Mutating a nanobody against a Castellaniella DUF192 protein

The target is a DUF192 domain-containing protein from Castellaniella.

Target sequence: MRLYCARSFAARLLGLRLWPDWGARPRGLLLPGCRAVHTLGLAQPVDLVFLDAAGRVVRVLPRVDPGRCVLCRRARAVVELPAGYCARRDWRAQVEAAWLGRKIVV

Starting nanobody, numbered sequentially along the chain: QVQLVESGGGVVQPGRSLRLSCAASGSTSSIDSMGWYRQAPGKQRELVASIFIGLDYINYADSVKGRFTISRDNSKNTMYLQMNSLKPEDTAVYYCYAVTISGSNPYYPRFAAYWGQGTQVTVSS

Here is the predicted structure of the unmutated complex.
Amino acid sequence: MRLYCARSFAARLLGLRLWPDWGARPRGLLLPGCRAVHTLGLAQPVDLVFLDAAGRVVRVLPRVDPGRCVLCRRARAVVELPAGYCARRDWRAQVEAAWLGRKIVV
Amino acid sequence: QVQLVESGGGVVQPGRSLRLSCAASGSTSSIDSMGWYRQAPGKQRELVASIFIGLDYINYADSVKGRFTISRDNSKNTMYLQMNSLKPEDTAVYYCYAVTISGSNPYYPRFAAYWGQGTQVTVSS
């Protein structure tokens, strides 16, 4: 798993909507400094993972349908993943490891 | 605080066109994005098109690219969906939505979502 970090305000606001072929190539999108996210404007459900400041998973919401707004008060970042990724046996370890090696997305 | 009213649905033959409208009223200055979802009987809602107003960004579902065009008239607070080359699989209830963003810190946004009541589009011969 590779996380791409959305650093700009536009990238954080748009999330996975920046990748119109989302099901073809996305790895995962990290929205740093966020504790809330909405899914309006997405074409497909997503898995949402909320991280604390250390990159540890504090909440997971698998298969969140479009049209939802979600808040996690303890979060300091949100990860948007393809729906079903969090059904993998190793998903948590992969997400936490990928947080350490995350790439910048404009 | 935002009300949305769709119009322009109807029954048309395959290959024809329709134009949907979504009129927004109320606290419209806080709207950051608008768009359309559709829902056919027995199916989940699916994205059709969305526009992120301040970012000049438009997204289309693959199934409608090249046939549908979303646009907005700021002077009327109205969003449009031009639907060309309609197919029977486009038959659905079409819902407009709007997302407002409030708060002074872009890292801690307050989102609110609003939906219209829907307008029926039927494409049949």

All structures and binding effects here are computed, not measured, and may be mistaken.

Mutant 1. The CDR2 pair p.Phe52Trp and p.Leu55Ile underperforms the starting design, our first incumbent, in silico. Binder Phe52 originally rests against target Leu14 and Arg17, and binder Leu55 against the target's helical Ala10, Leu13 and Leu14. A larger ring or a beta-branched side chain might fit this surface poorly, but the mutant has no reliable modelled placement, and neither mutation can be singled out.

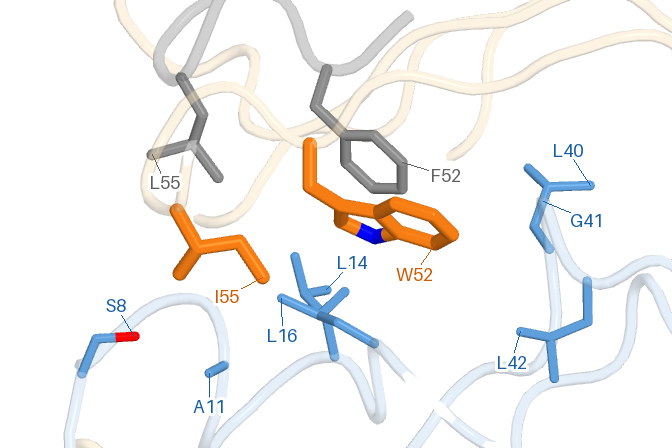
Mutations p.Phe52Trp and p.Leu55Ile, with old side chains in gray, new ones in orange, and target residues including Ala11, Leu14 and Leu40 in blue. These views use one predicted model apiece and draw its polar contacts as dashes; a bond that most other predictions lack is treated as absent in the text.

Mutant 2. With p.Tyr107Arg in CDR3, predicted affinity decreases. The tyrosine lies against target Arg12 and Gly33, whereas the arginine's contacts are uncertain. Placing a positive charge beside target Arg12 is a plausible penalty, as is losing the ring.

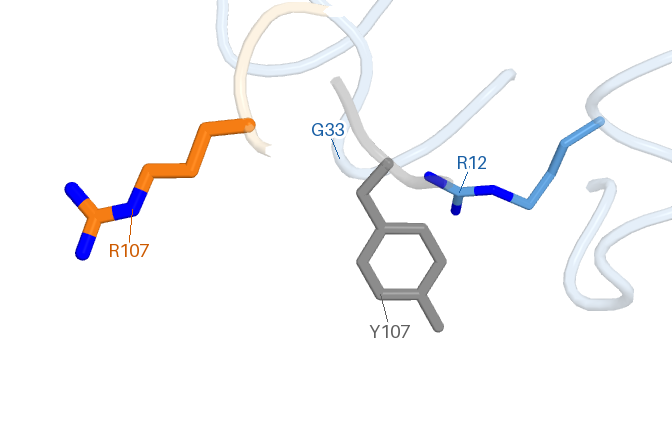
Mutation p.Tyr107Arg, overlaid on the incumbent's pose, with target Arg12 and Gly33.

Mutant 3. Combining p.Leu55Trp in CDR2 with p.Tyr107Glu in CDR3 is disfavored by the calculation. Glutamate could in principle pair with target Arg12, but no dependable complex emerges to support that. The cost could come from removing the tyrosine, from crowding target Ala10, Leu13 and Leu14 with tryptophan, or from both.

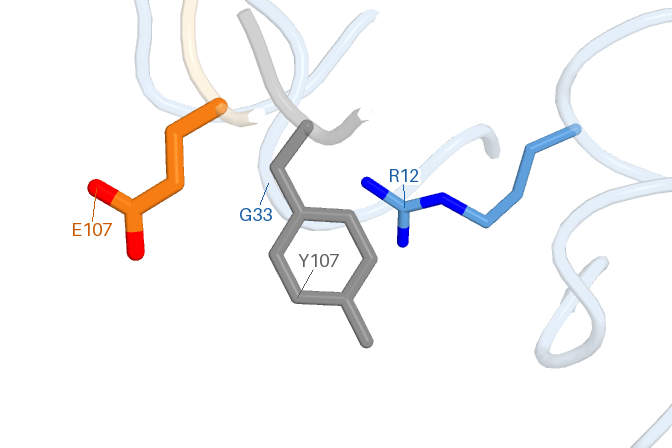
Mutation p.Tyr107Glu, overlaid on the incumbent's pose, with target Arg12 and Gly33.

Mutant 4. The CDR2 mutant p.Asn59Gly is predicted to bind more weakly. The asparagine only grazes target Gly41, and the mutant's placement is unresolved, so contacts explain little. Glycine may make this stretch of the nanobody too flexible.

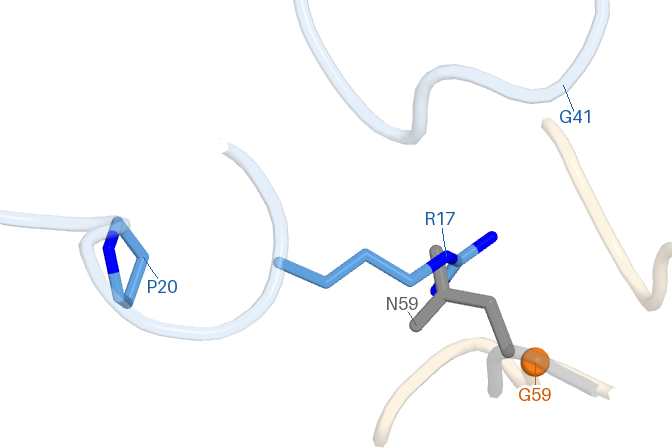
Mutation p.Asn59Gly with target Arg17, Pro20 and Gly41.

Mutant 5. The calculation disfavors p.Ala113Lys in CDR3. The small alanine makes only glancing contact with target Leu40 and Cys69. A long, charged lysine probably suits these nonpolar neighbors less well, although the model cannot say where it settles.

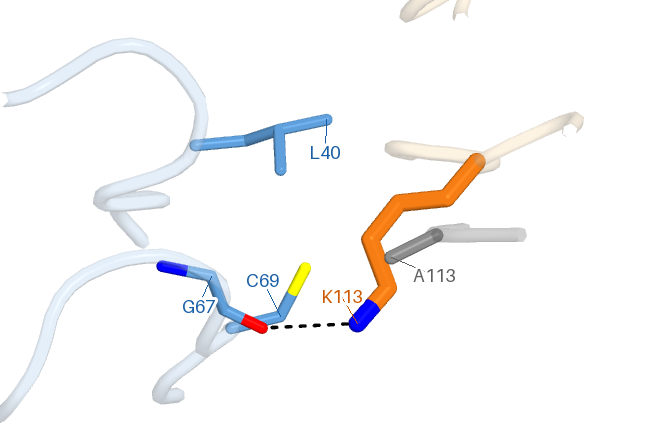
Mutation p.Ala113Lys with target Leu40, Gly67 and Cys69.

Mutant 6. Predicted affinity decreases when p.Leu55Pro in CDR2 is paired with p.Val99Tyr in CDR3. Binder Val99 sits against target His38 and Leu40, where tyrosine may be too bulky. Proline restricts the backbone and offers less side chain to the target helix that the leucine touches. The mutant lacks a trustworthy binding geometry, and either mutation could be responsible.

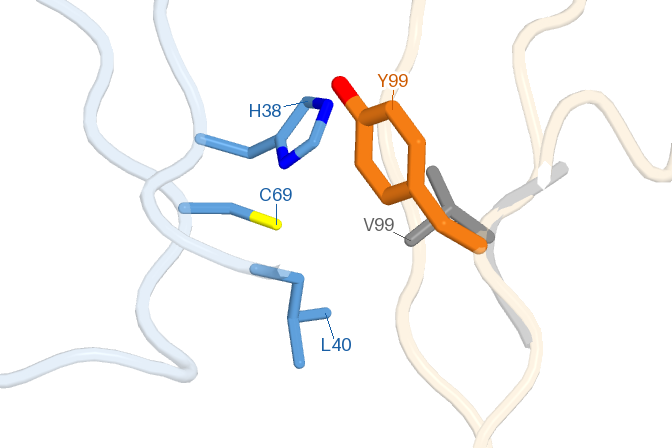
Mutation p.Val99Tyr, overlaid on the incumbent's pose, with target His38, Leu40 and Cys69.

Mutant 7. The CDR3 mutation p.Phe111Leu underperforms in silico. The phenylalanine covers a target strand at Ala36, Val37 and His38, while the leucine's contacts cannot be assigned. Both are hydrophobic, which suggests that the ring's size and flat shape matter.

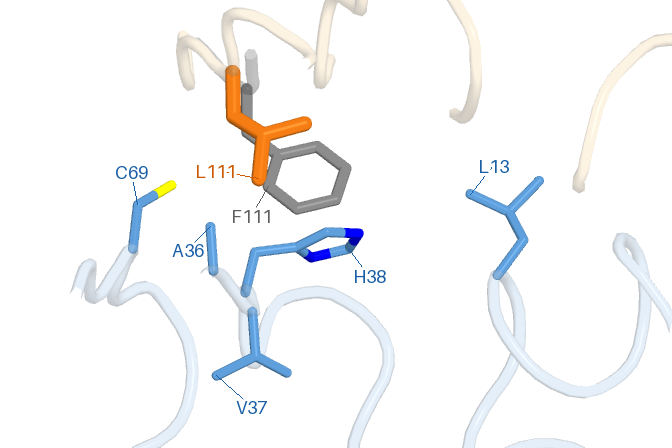
Mutation p.Phe111Leu, overlaid on the incumbent's pose, with target Leu13, Ala36, Val37, His38 and Cys69.

Mutant 8. Carrying p.Tyr108Phe in CDR3, the nanobody is predicted to bind more weakly. The tyrosine leans on target Arg35, and the mutation removes only its hydroxyl. That polar group may suit the charged surroundings, but no hydrogen bond is evident and the mutant's orientation is uncertain, so the cause remains open.

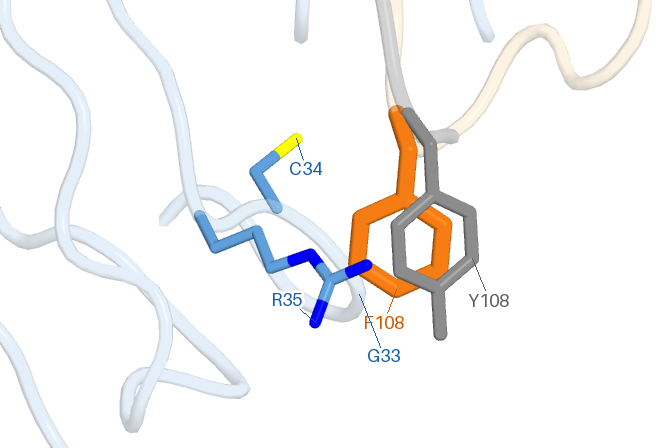
Mutation p.Tyr108Phe with target Gly33, Cys34 and Arg35.

Mutant 9. For p.Tyr107Thr in CDR3, predicted affinity decreases. The model finds no convincing arrangement, and threonine is probably too short to replace tyrosine against target Arg12 and Gly33. Since neutral threonine and positive arginine each underperform alone, loss of the tyrosine is a simpler explanation than charge.

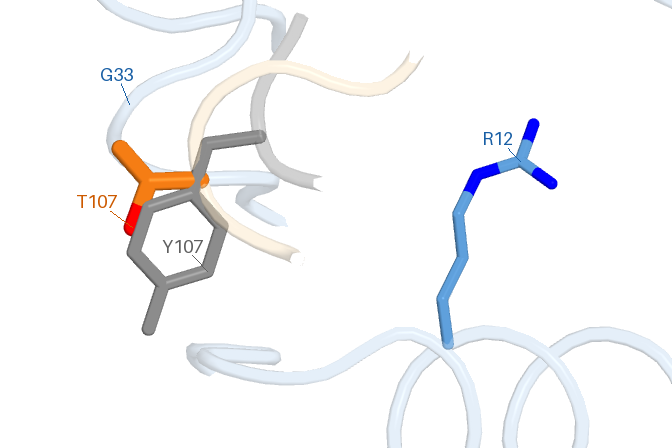
Mutation p.Tyr107Thr with target Arg12 and Gly33.

Mutant 10. The CDR2 mutation p.Leu55Phe outperforms the starting design in silico by a wide margin, and this mutant becomes the incumbent. Phenylalanine keeps the leucine's contacts with target Ala10, Leu13 and Leu14 and also reaches target Phe9. Elsewhere, binder Phe111 gains contact with target Leu13, and binder Ala113 settles against target Leu40. In this sequence background, the ring may help seat the whole interface, so the gain need not come from its own contacts alone.

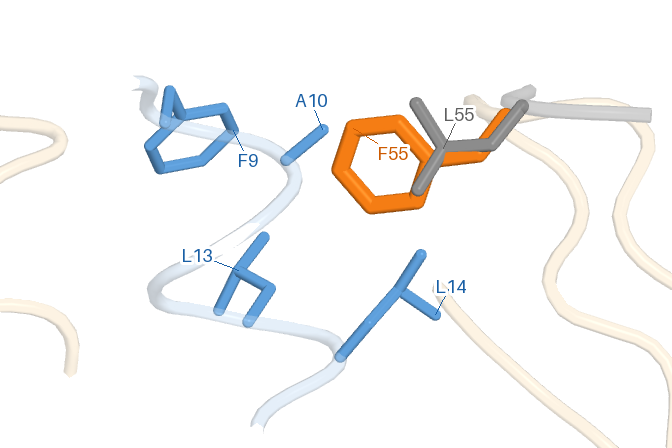
Mutation p.Leu55Phe with target Phe9, Ala10, Leu13 and Leu14.

Mutant 11. Together, p.Phe55Leu and p.Tyr57Pro in CDR2 are strongly disfavored by the calculation. The first undoes the preceding mutation on the target helix. The second removes a tyrosine that touches target Leu14 and hydrogen-bonds to the backbone of target Arg17. Proline cannot donate such a bond and may distort the loop, but the new contacts are unknown and both mutations may contribute.

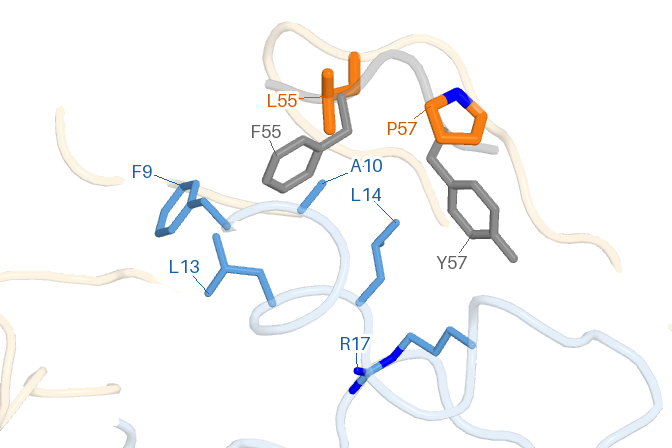
Mutations p.Phe55Leu and p.Tyr57Pro, overlaid on the incumbent's pose, with target Phe9, Ala10, Leu13, Leu14 and Arg17.

Mutant 12. With p.Phe55Ser and p.Tyr57Trp in CDR2, predicted affinity decreases sharply. Small, polar serine is unlikely to cover target Phe9, Ala10, Leu13 and Leu14 as phenylalanine does. Tryptophan remains aromatic but may not reproduce the tyrosine's hydrogen bond to target Arg17. No credible complex is available to check either idea, and the two effects cannot be separated.

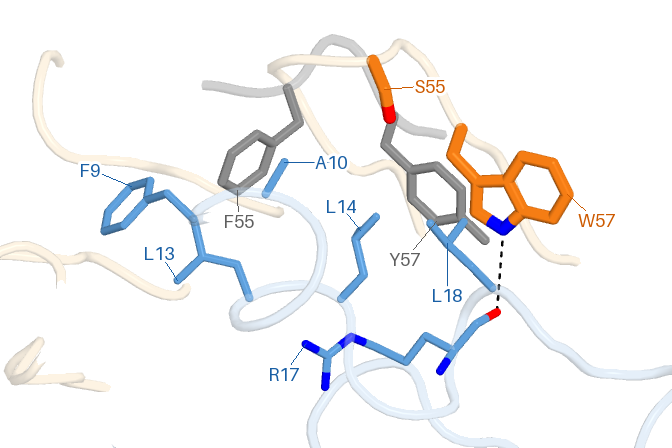
Mutations p.Phe55Ser and p.Tyr57Trp with target Phe9, Ala10, Leu13, Leu14, Arg17 and Leu18.

Mutant 13. The CDR1 mutant p.Asp32Gln is predicted to bind more tightly and becomes the incumbent, retaining binder Phe55. The aspartate has no consistent target contact, while glutamine just brushes target Leu13. Meanwhile, binder Phe55 loses its contact with target Leu14. These changes hardly explain the gain, though a neutral side chain may be easier to accommodate than a charge near the hydrophobic helix.

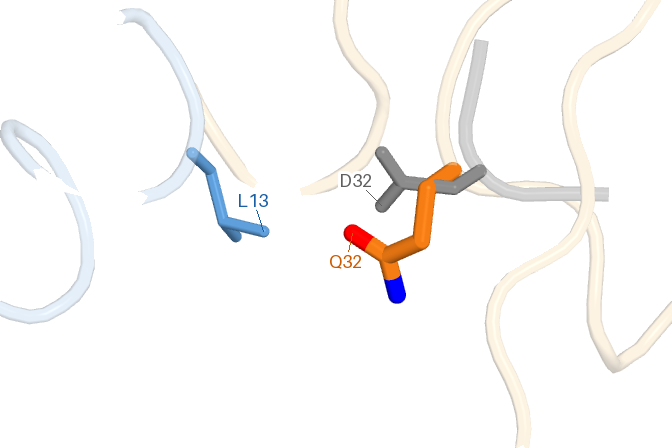
Mutation p.Asp32Gln with target Leu13.

Mutant 14. Introducing p.Tyr57Asp in CDR2 greatly decreases predicted affinity. The tyrosine lies against target Leu14 and Arg17 and hydrogen-bonds to the latter's backbone. Aspartate might seem a natural partner for arginine, but the mutant cannot be placed with any certainty. A short carboxylate probably replaces neither the ring's packing nor the hydrogen bond.

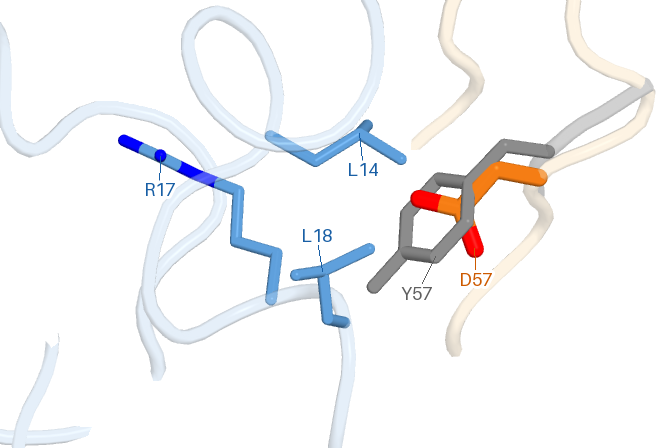
Mutation p.Tyr57Asp with target Leu14, Arg17 and Leu18.

Mutant 15. The CDR3 pair p.Ser102Thr and p.Phe111Tyr is favored by the calculation, and both mutations pass into the new incumbent. Neither serine nor threonine at binder position 102 holds a lasting target contact. Binder Tyr111 keeps the phenylalanine's contacts with target Ala36, Val37, His38 and Cys69. Binder Phe55 regains target Leu14, while binder Phe52 and Tyr108 lose target His38 and Gly33, respectively. Keeping a ring probably preserves the fit to the strand, but the contacts do not explain the improvement, and neither mutation can take sole credit.

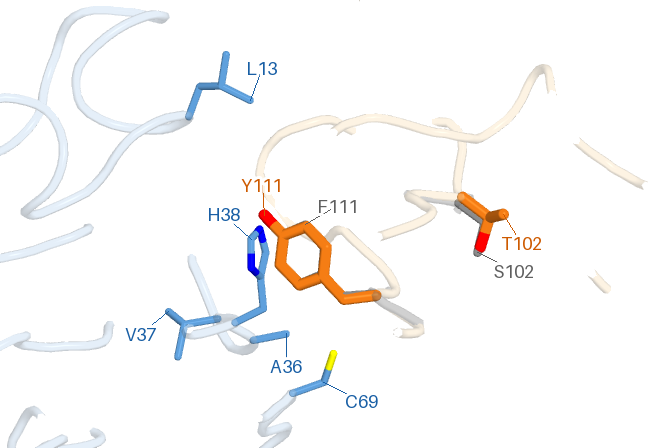
Mutations p.Ser102Thr and p.Phe111Tyr with target Leu13, Ala36, Val37, His38 and Cys69.

Mutant 16. The CDR2 reversion p.Phe55Leu leaves predicted affinity about unchanged, so the incumbent stays. Phenylalanine now touches target Ala10, Leu13 and Leu14, and leucine reaches these as well as target Phe9. Binder Phe52 also recovers its contact with target His38. The ring's large advantage in mutant 10 thus appears to depend on context: the mutations adopted since may support the interface enough for either residue to serve.

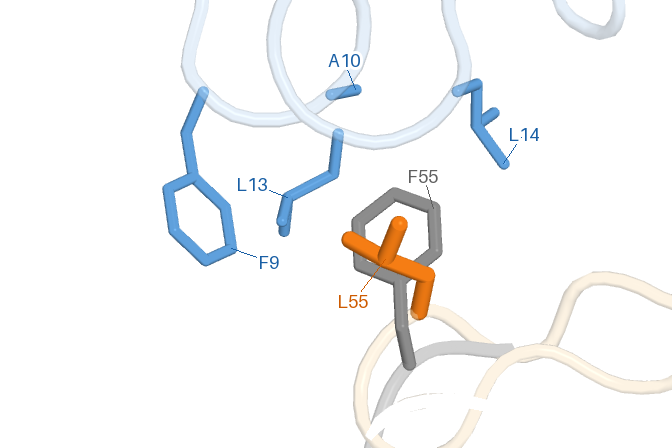
Mutation p.Phe55Leu with target Phe9, Ala10, Leu13 and Leu14.

The best design overall is mutant 15, carrying p.Asp32Gln, p.Leu55Phe, p.Ser102Thr and p.Phe111Tyr. It far outperforms the starting nanobody in silico, and its interface is modelled with moderate confidence.

Final sequence: QVQLVESGGGVVQPGRSLRLSCAASGSTSSIQSMGWYRQAPGKQRELVASIFIGFDYINYADSVKGRFTISRDNSKNTMYLQMNSLKPEDTAVYYCYAVTITGSNPYYPRYAAYWGQGTQVTVSS

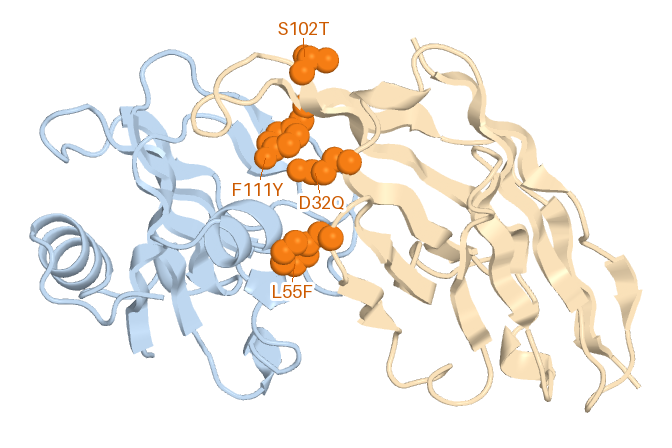
The final complex, with the target in pale blue, the binder in pale orange, and side chains that differ from the start as orange spheres.

Against the target's helical Ala10, Leu13, Leu14 and Arg17, the predictions favor a hydrophobic, largely aromatic CDR2. Binder Phe52 supplies packing, and binder Tyr57 adds both packing and a hydrogen bond to the target backbone. At binder position 55, phenylalanine is the safer choice, although leucine matches it in the final background. Neutral glutamine is favored over aspartate at binder position 32, where in the final model it contacts target Leu13 and hydrogen-bonds to target His38.

In CDR3, the predictions favor binder Tyr107 beside target Arg12 and Gly33, binder Tyr108 against target Arg35, and an aromatic ring at binder position 111 over the target strand from Ala36 to His38. Binder Val99 and Ala113 provide compact nonpolar contacts with target Leu40, joined by binder Tyr97 and Trp115. The binder's framework residues Tyr37 and Leu47 engage the target loop around Gly41 and Leu42. These last four binder positions are never mutated, so their preferences are untested.

The calculations argue against replacing the binder's rings at positions 57, 107 and 111 with the nonaromatic residues tried, removing the hydroxyl at 108, or placing lysine at 113 or glycine at 59. Tryptophan at 52 or 57, tyrosine at 99, and isoleucine, tryptophan, proline or serine at 55 appear only in disfavored pairs, as do proline at 57 and glutamate at 107, so the case against each is less certain.